The target is a reverse transcriptase-like protein from Burkholderiales.

Target sequence: MPHPQWRTLCTKKEWRAAAKRVGHANPEASALDSALFEIMQSQADQQGLSLTALFDQRALEAERLRHLRSQKQELSLQIYRAKQAHKLARPGQWNVWFDGSAKPNPGACRCGALLRSPQGQEWHYSVSLRNGSSSDAEYQALIAALELALQHGARVLYVFGDSRVILDDVQASIAEASAVLSNWREQALALVAQFETVHWCWIPRALNGAADQLASGN

Starting minibinder: MLTEAERARRTLMSLIRRFMEEAKAEGKPYTVENSLEVQQPDGSRERFTLDFNINPDGTAEAR

Predicted structure:
Amino acid sequence: MPHPQWRTLCTKKEWRAAAKRVGHANPEASALDSALFEIMQSQADQQGLSLTALFDQRALEAERLRHLRSQKQELSLQIYRAKQAHKLARPGQWNVWFDGSAKPNPGACRCGALLRSPQGQEWHYSVSLRNGSSSDAEYQALIAALELALQHGARVLYVFGDSRVILDDVQASIAEASAVLSNWREQALALVAQFETVHWCWIPRALNGAADQLASGN
Amino acid sequence: MLTEAERARRTLMSLIRRFMEEAKAEGKPYTVENSLEVQQPDGSRERFTLDFNINPDGTAEAR
């Protein structure tokens, strides 16, 4: 076989036929290679192709099949991630997801919130702001999520986010809270006080994709 | 009783007023582009947008 890559384009039947032609239980690689070459040359002849043309066709088809498998795997992963995010949601409850970003940081800020009612109605909120830090954008996203939930009559709310910094800060004692974020924290707590109960739920970024997309500027 | 459109505008205005209060408190302007998409359980969707320039004195001008 003139090109080593052609060996990977031969079928198991073709390899078995090469082994039968050599007639050994453990044949040498060069003998297998020569037998395989003869089998593939005969097959090319039957198709009216040069050996190069035969393997060019197989390489193109292999490339096409790899692409299709990659697309199928990507879609399957997207469906799996969506199902896992739904499992974290509290059915029959008010749920809100939030995220914010600044790109560059500091820079242009964008905030996203997704509110879901106990009945499955959804509100997808996004806002573009001027400059700030990523922490500013994340706190503003939390404040928007709380306001959105209050405007729709939520009394018990489950709040989901992927920022440890913000979720820890909003739950911290005054002694442990960030001084730099204190104005945001005060606004968030004023909104929280209007609920009967707020449940804080940290989730991995991979499971916060809907809020991240709303916060990504699209 | 409010329609979905009236409720959406009320929600967007409530958020705008919050930015107006922040602009005044900090003495800095905001450009606010905000949108709300309402999705029903049957999958139907409707999108509402309300954009403002907010001045450092807390006043706002529609865009």
């Amino acid at each position: 076989m003139p090109h080593p890559q052609w060996r990977t384009l031969c079928t198991k039947k073709e390899w078995r036929a090469a082994a039968k032609r050599v007639g050994h239980a453990n044949p040498e690689a060069s003998a297998l290679d020569s037998a395989l070459f003869e089998i593939m040359q005969s097959q090319a002849d039957q198709q009216g192709l040069s050996l190069t043309a035969l393997f060019d066709q197989r390489a193109l088809e292999a490339e096409r099949l790899r692409h299709l498998r990659s697309q199928k795997q990507e879609l399957s992963l997207q469906i799996y991630r969506a199902k896992q995010a739904h499992k974290l949601a509290r059915p029959g409850q008010w749920n809100v997801w939030f995220d914010g970003s600044a790109k560059p940081n500091p820079g242009a800020c964008r905030c996203g919130a997704l509110l879901r009612s106990p009945q499955g109605q959804e509100w997808h909120y996004s806002v573009s702001l001027r400059n700030g830090s990523s922490s500013d954008a994340e706190y503003q996203a939390l404040i928007a999520a709380l306001e959105l939930a209050l405007q729709h009559g939520a009394r018990v709310l489950y709040v989901f986010g992927d920022s440890r910094v913000i979720l820890d800060d909003v739950q911290a004692s005054i002694a442990e809270a960030s001084a730099v974020l204190s104005n945001w924290r005060e606004q968030a707590l004023a909104l929280v006080a209007q609920f009967e109960t707020v449940h804080w739920c940290w989730i991995p970024r991979a499971l916060n994709g809907a809020a991240d997309q709303l916060a990504s500027g699209n | 009783m409010l329609t979905e459109a009236e409720r959406a505008r009320r929600t967007l205005m409530s958020l705008i007023r919050r930015f107006m209060e922040e602009a005044k408190a900090e003495g800095k302007p905001y450009t606010v582009e905000n949108s709300l998409e309402v999705q029903q359980p049957d999958g139907s969707r409707e999108r509402f947008t309300l954009d403002f320039n907010i001045n450092p004195d807390g006043t706002a001008e529609a865009r």

All structures and outcomes here were predicted by computer, and none has been tested at the bench.

## Variant 1: R7→A + N34→L

In the starting binder, R7 on the first helix rested against target H152, and N34 on the first strand lay over target Y125 and V127. Swapping them for alanine and leucine was predicted to weaken binding greatly. Both new side chains kept the same neighbours, but hydrogen bonds from binder S14 to target Q151 and from binder S35 to target S126 disappeared. This variant alone could not separate the effects of the two swaps.

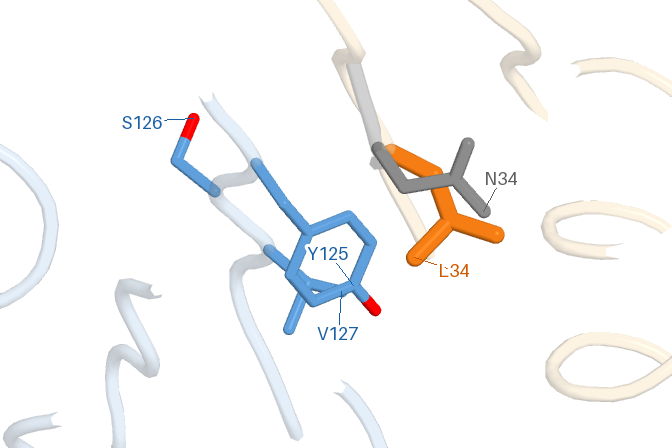
N34→L beside target Y125, S126 and V127, with the old side chain gray, the new one orange and target residues blue. Here and below, any dashes link polar atoms that lie close in one sampled model; a bond that most other predictions lack is treated as absent in the text.

## Variant 2: T31→I

Binder T31, early in the strand, leaned on target R130. Isoleucine left predicted binding essentially unchanged and was not kept. It met the same arginine, suggesting that either branched side chain served and the threonine hydroxyl added little.

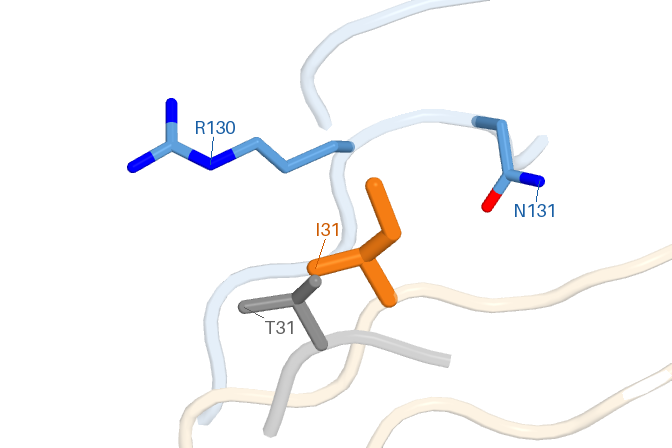
T31→I with target R130 and N131.

## Variant 3: E4→L + V38→W

The binder's helical E4 grazed target Q121 and W123, while V38 on the strand sat against both. The predicted effect of leucine and tryptophan here was negative. L4 had no lasting contact, and W38 touched target W123 but no longer Q121. The indole may have been too bulky for the valine's place, though losing the glutamate could also have mattered.

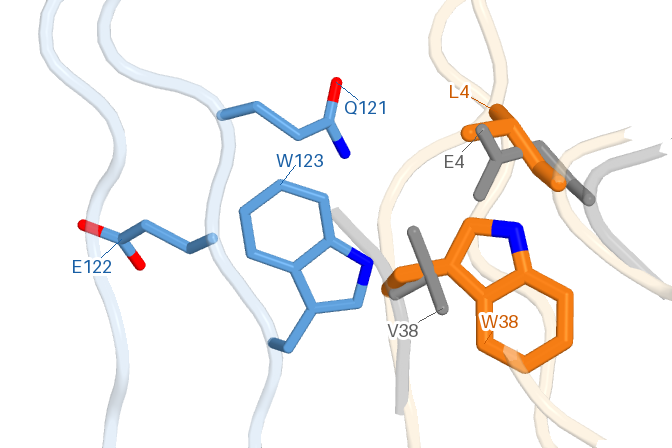
E4→L + V38→W with target Q121, E122 and W123.

## Variant 4: R18→Q + F19→A

On the binder helix, R18 formed a salt bridge with target E147 and lay along I143 and L191. Its neighbour F19 contacted target V127, L129 and Q140. The double swap was predicted to diminish binding sharply, and the binder could no longer be placed reliably. Removing a charge pair and a large hydrophobic ring together probably stripped the helix of much of its grip.

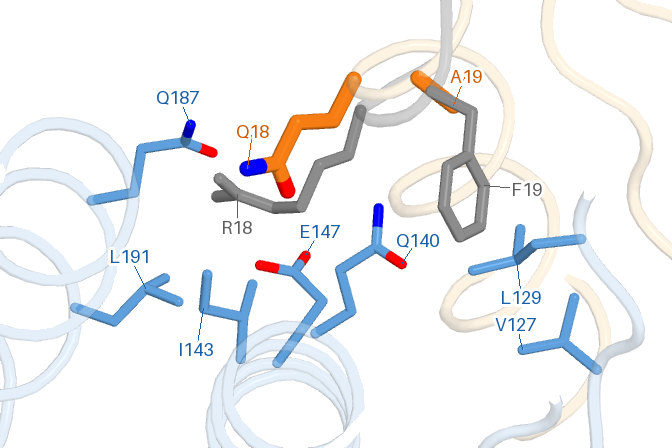
R18→Q + F19→A overlaid on the earlier pose, near target V127, L129, I143 and E147.

## Variant 5: L15→E

Binder L15, in the middle of the helix, nestled among target Y125, A144 and E147. With glutamate, the predicted effect was strongly negative, and no dependable binding arrangement emerged. The likely trouble was burying a carboxylate where a nonpolar side chain had been, right beside the negative charge of target E147.

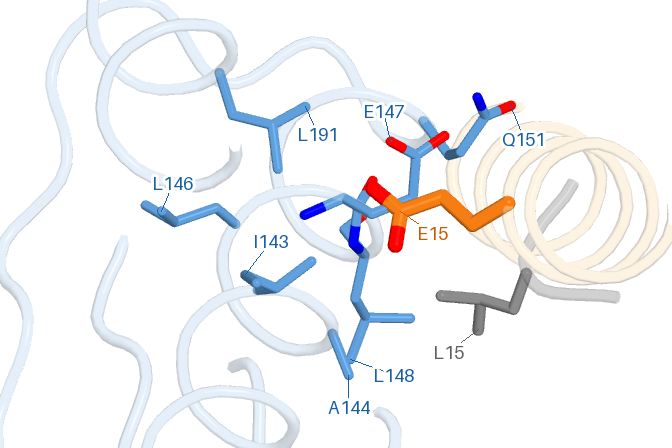
L15→E overlaid on the earlier pose, near target A144, E147 and L148.

## Variant 6: P29→D

P29, in the binder loop leading into the strand, only brushed target R130. Aspartate made no appreciable difference to predicted binding. Although its charge complemented the arginine, it formed no persistent contact, perhaps because it remained in solvent.

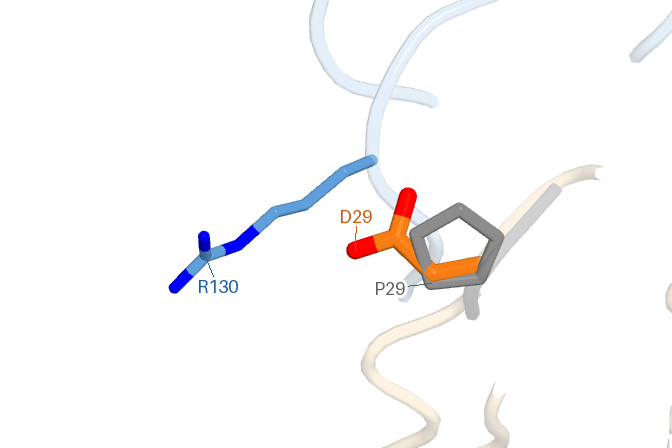
P29→D with target R130.

## Variant 7: E22→Y + S35→T

Binder E22 on the helix touched target W184, and S35 on the strand held target S126 through a backbone pairing and an additional hydrogen bond. The predicted effect of the two swaps was neutral. Y22 spread across target I143, W184 and Q187, while T35 retained only the backbone pairing. Either both changes mattered little or they offset each other.

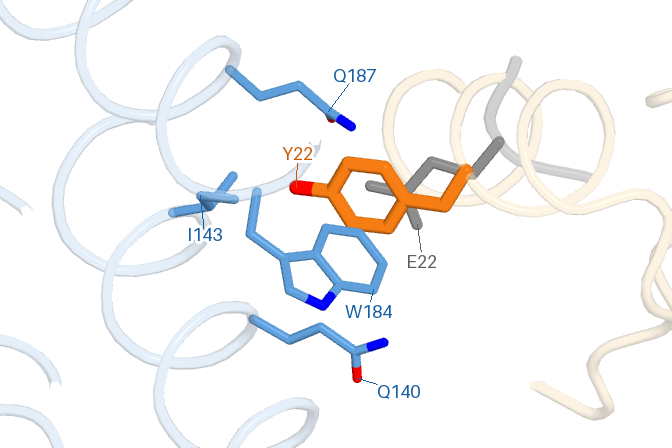
E22→Y among target Q140, I143, W184 and Q187.

## Variant 8: E22→F + L36→W

Binder E22, next to target W184, became phenylalanine, while L36, a strand residue resting on target W123 and Y125, became tryptophan. Together they were predicted to weaken binding severely, leaving the binder's position uncertain. Since an aromatic ring at 22 had just been tolerated, crowding at 36 seemed the likelier cause.

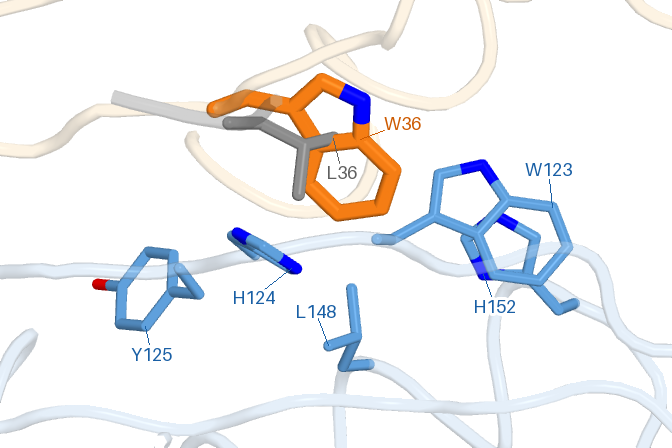
L36→W with target W123, Y125, L148 and H152.

## Variant 9: N34→L

Binder N34, lying over target Y125 and V127, was now swapped alone. Leucine was predicted to diminish binding. It touched both residues, but neighbouring S35 again lost its additional hydrogen bond to target S126. That bond had seemed dispensable in variant 7, so asparagine's shape or polar amide may simply have fitted better beside the tyrosine. The larger drop in variant 1 suggested that R7→A had carried its own cost.

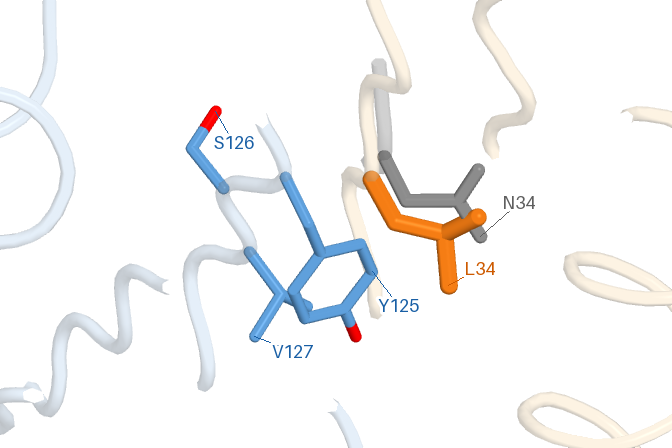
N34→L with target Y125, S126 and V127.

## Variant 10: R18→E + F19→Y

This variant reversed the charge of binder R18, the partner of target E147, and added a hydroxyl to F19, which faced target V127, L129 and Q140. The predicted effect was heavily negative, with no trustworthy placement of the binder. Repulsion between the new glutamate and target E147 was a plausible reason, although the tyrosine's share was not isolated.

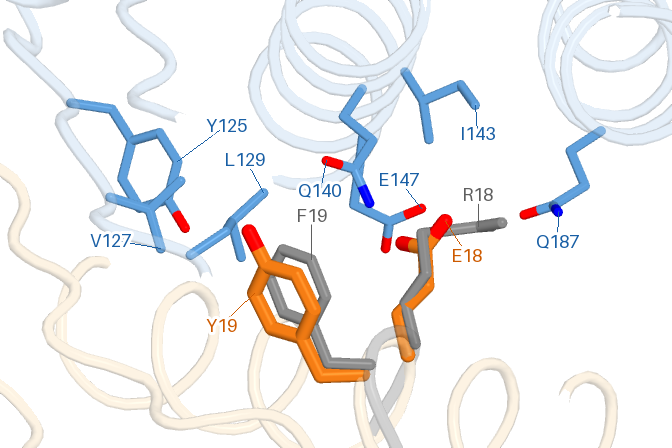
R18→E + F19→Y overlaid on the earlier pose, near target Y125, V127, L129 and E147.

## Variant 11: S35→V

Binder S35 bonded to target S126 both backbone to backbone and through a further hydrogen bond. Valine was predicted to leave binding about where it was. Only the backbone pairing remained, as with threonine, which implied that this position contributed mainly through its main chain.

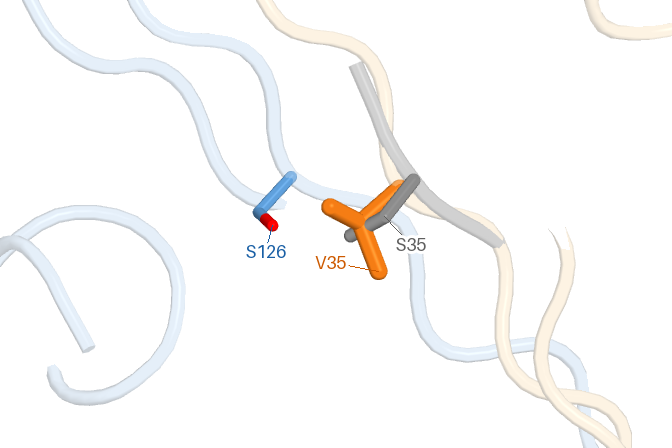
S35→V opposite target S126.

## Variant 12: K28→L

K28 sat in the binder loop without a regular partner on the target. Leucine was predicted neither to strengthen nor to weaken binding noticeably. It found no partner either, so the added hydrophobic surface apparently had nothing to cover.

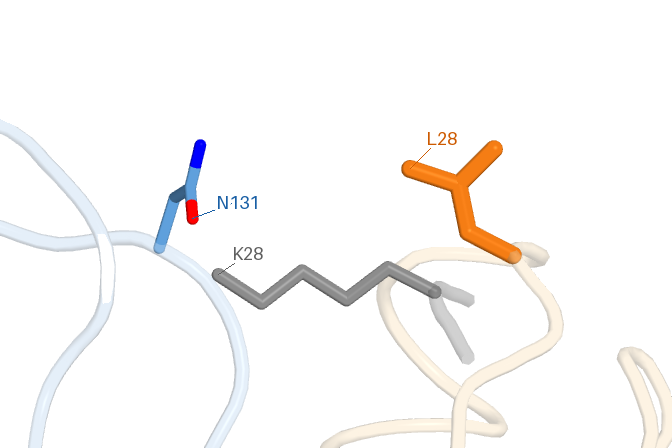
K28→L with target N131.

## Variant 13: P29→A

The binder's loop proline, in glancing contact with target R130, was next swapped for alanine. Again the predicted effect was negligible. A29 skimmed the same arginine and, taken with the aspartate result, suggested that the loop did not depend on proline's rigidity.

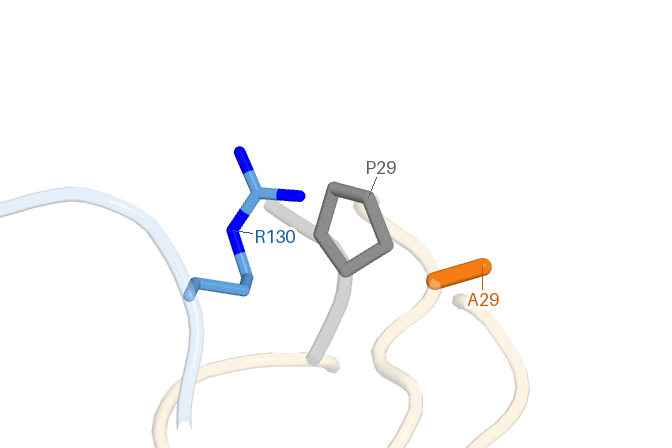
P29→A with target R130.

## Variant 14: E37→P

Binder E37 paired its backbone with that of target H124. Proline was predicted to weaken binding drastically, and the complex had no well-defined arrangement. Proline lacks an amide hydrogen and restricts the backbone, so it probably broke the pairing between the strands. The starting sequence remained the best design so far.

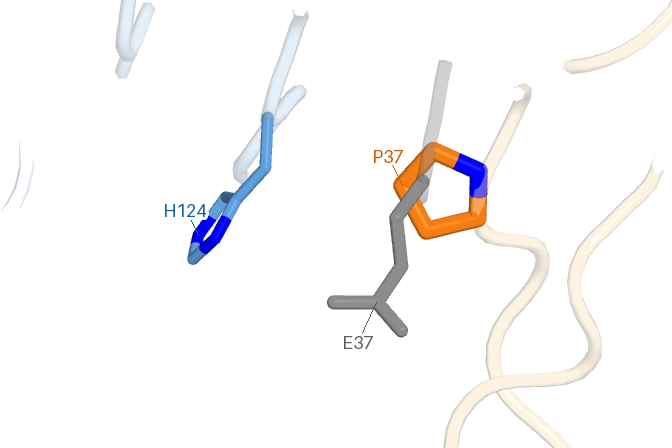
E37→P overlaid on the earlier pose, opposite target H124.

## Variant 15: F19→M

Binder F19, against target V127, L129 and Q140, was this time changed by itself. Methionine was predicted to strengthen binding, and the variant became the best design so far. M19 kept target V127 and L129 but let go of Q140. Along the binder strand, E33 gained a hydrogen bond to target S128 and N34 one to target Y125, though some other contacts were lost. The flexible side chain may have let helix and strand settle more comfortably.

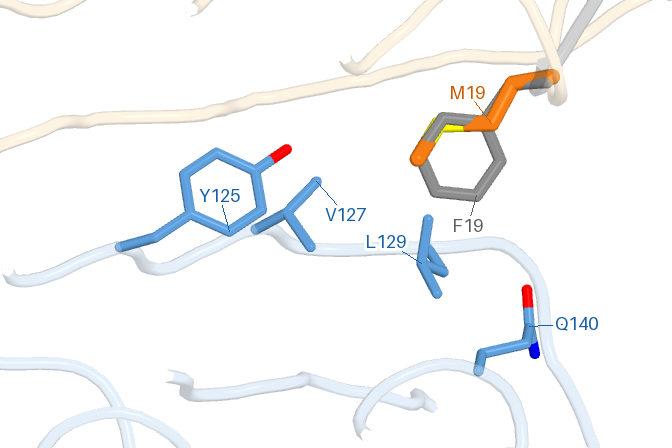
F19→M among target Y125, V127, L129 and Q140.

## Variant 16: L36→W

With M19 carried forward, binder L36 was swapped alone at its seat on target W123 and Y125. Tryptophan was predicted to diminish binding greatly, and no reliable docking remained. This swap was thus enough to reproduce the result of variant 8, probably because the space beside those rings could not take an indole.

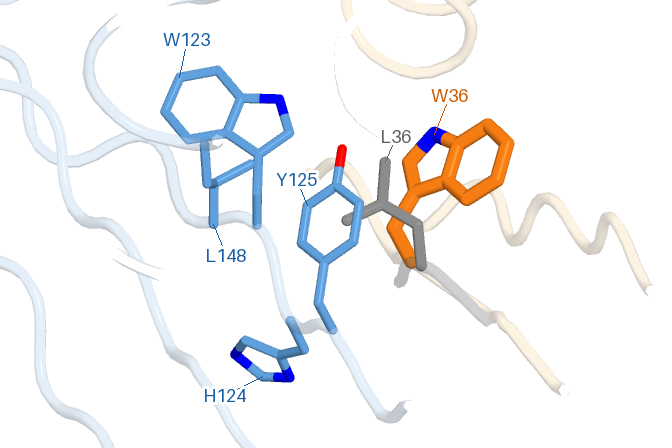
L36→W with target W123, H124, Y125 and L148.

## Variant 17: M19→Y + A25→R

Binder M19 touched target V127 and L129, whereas A25, late in the helix, had no consistent contact. The pair of swaps was predicted to boost binding, and both entered the best design so far. Y19 preserved the hydrophobic contacts and added a hydrogen bond to target Y125, while R25 reached target N183. Either could have supplied the gain. Tyrosine's acceptance here also pointed to R18→E as the main problem in variant 10.

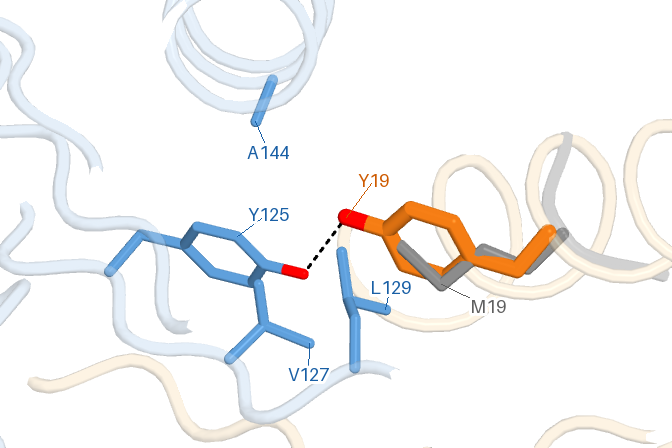
M19→Y among target Y125, V127, L129 and A144.

## Variant 18: E4→S + T11→F

In the best design so far, helix residue E4 hydrogen-bonded to target Q121, and T11 lay against target Q151 and H152. Serine and phenylalanine produced no clear change in predicted binding and were not kept. F11 covered target Y125, E147, L148 and Q151, but S4 lost its hold, and binder S14 and Y19 gave up some packing. The ring may have merely traded new contacts for old ones.

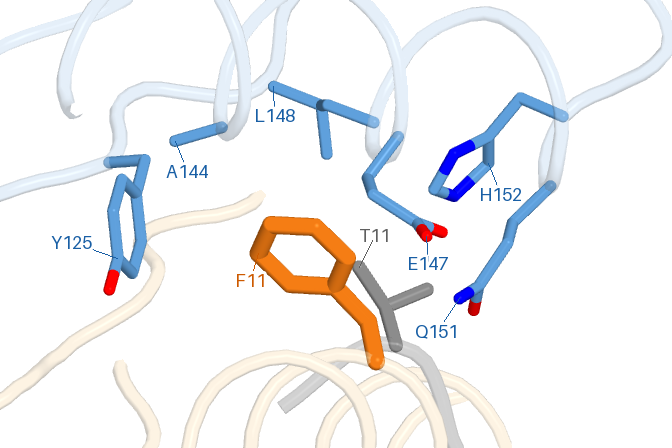
T11→F near target Y125, E147, L148, Q151 and H152.

## What the target wants from a binder

The best design overall was variant 17, carrying F19→Y + A25→R relative to the start, a combination predicted to strengthen binding greatly.

Final sequence: MLTEAERARRTLMSLIRRYMEEAKREGKPYTVENSLEVQQPDGSRERFTLDFNINPDGTAEAR

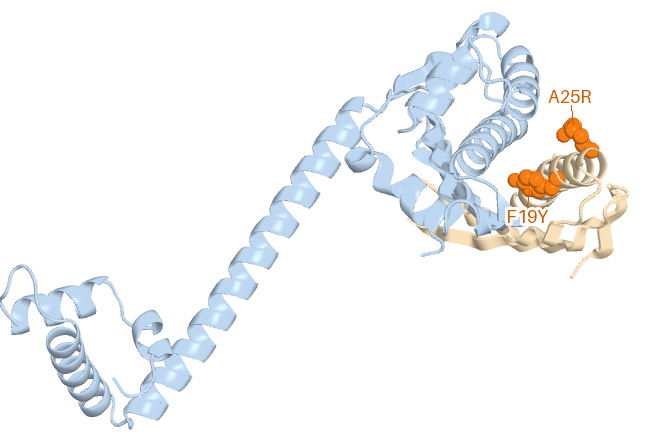
The final complex, with the target pale blue, the binder pale orange and the changed side chains Y19 and R25 as orange spheres.

The predictions favored a binder that paired one strand with the target's and laid a helix alongside. The backbones of binder E33, S35, E37 and Q39 bonded to target S128, S126, H124 and E122. On that strand, asparagine was preferred to leucine at 34, and medium-sized aliphatic side chains suited 36 and probably 38, against target W123 and Y125.

On the binder helix, the favored pattern was a nonpolar leucine at 15, a positive arginine at 18 facing target E147, and a sizeable hydrophobic side chain at 19 over target V127 and L129. Tyrosine at 19, able to bond to target Y125, did best in company with arginine at 25. Binder R7 also appeared worth keeping.

The predictions argued against proline in the paired strand, tryptophan at 36, and negative charge at 15 or, probably, 18. Binder positions 28, 29, 31 and 35 accepted the swaps tried without benefit, and the variants with extra aromatic contacts at 11 or 22 brought no predicted gain.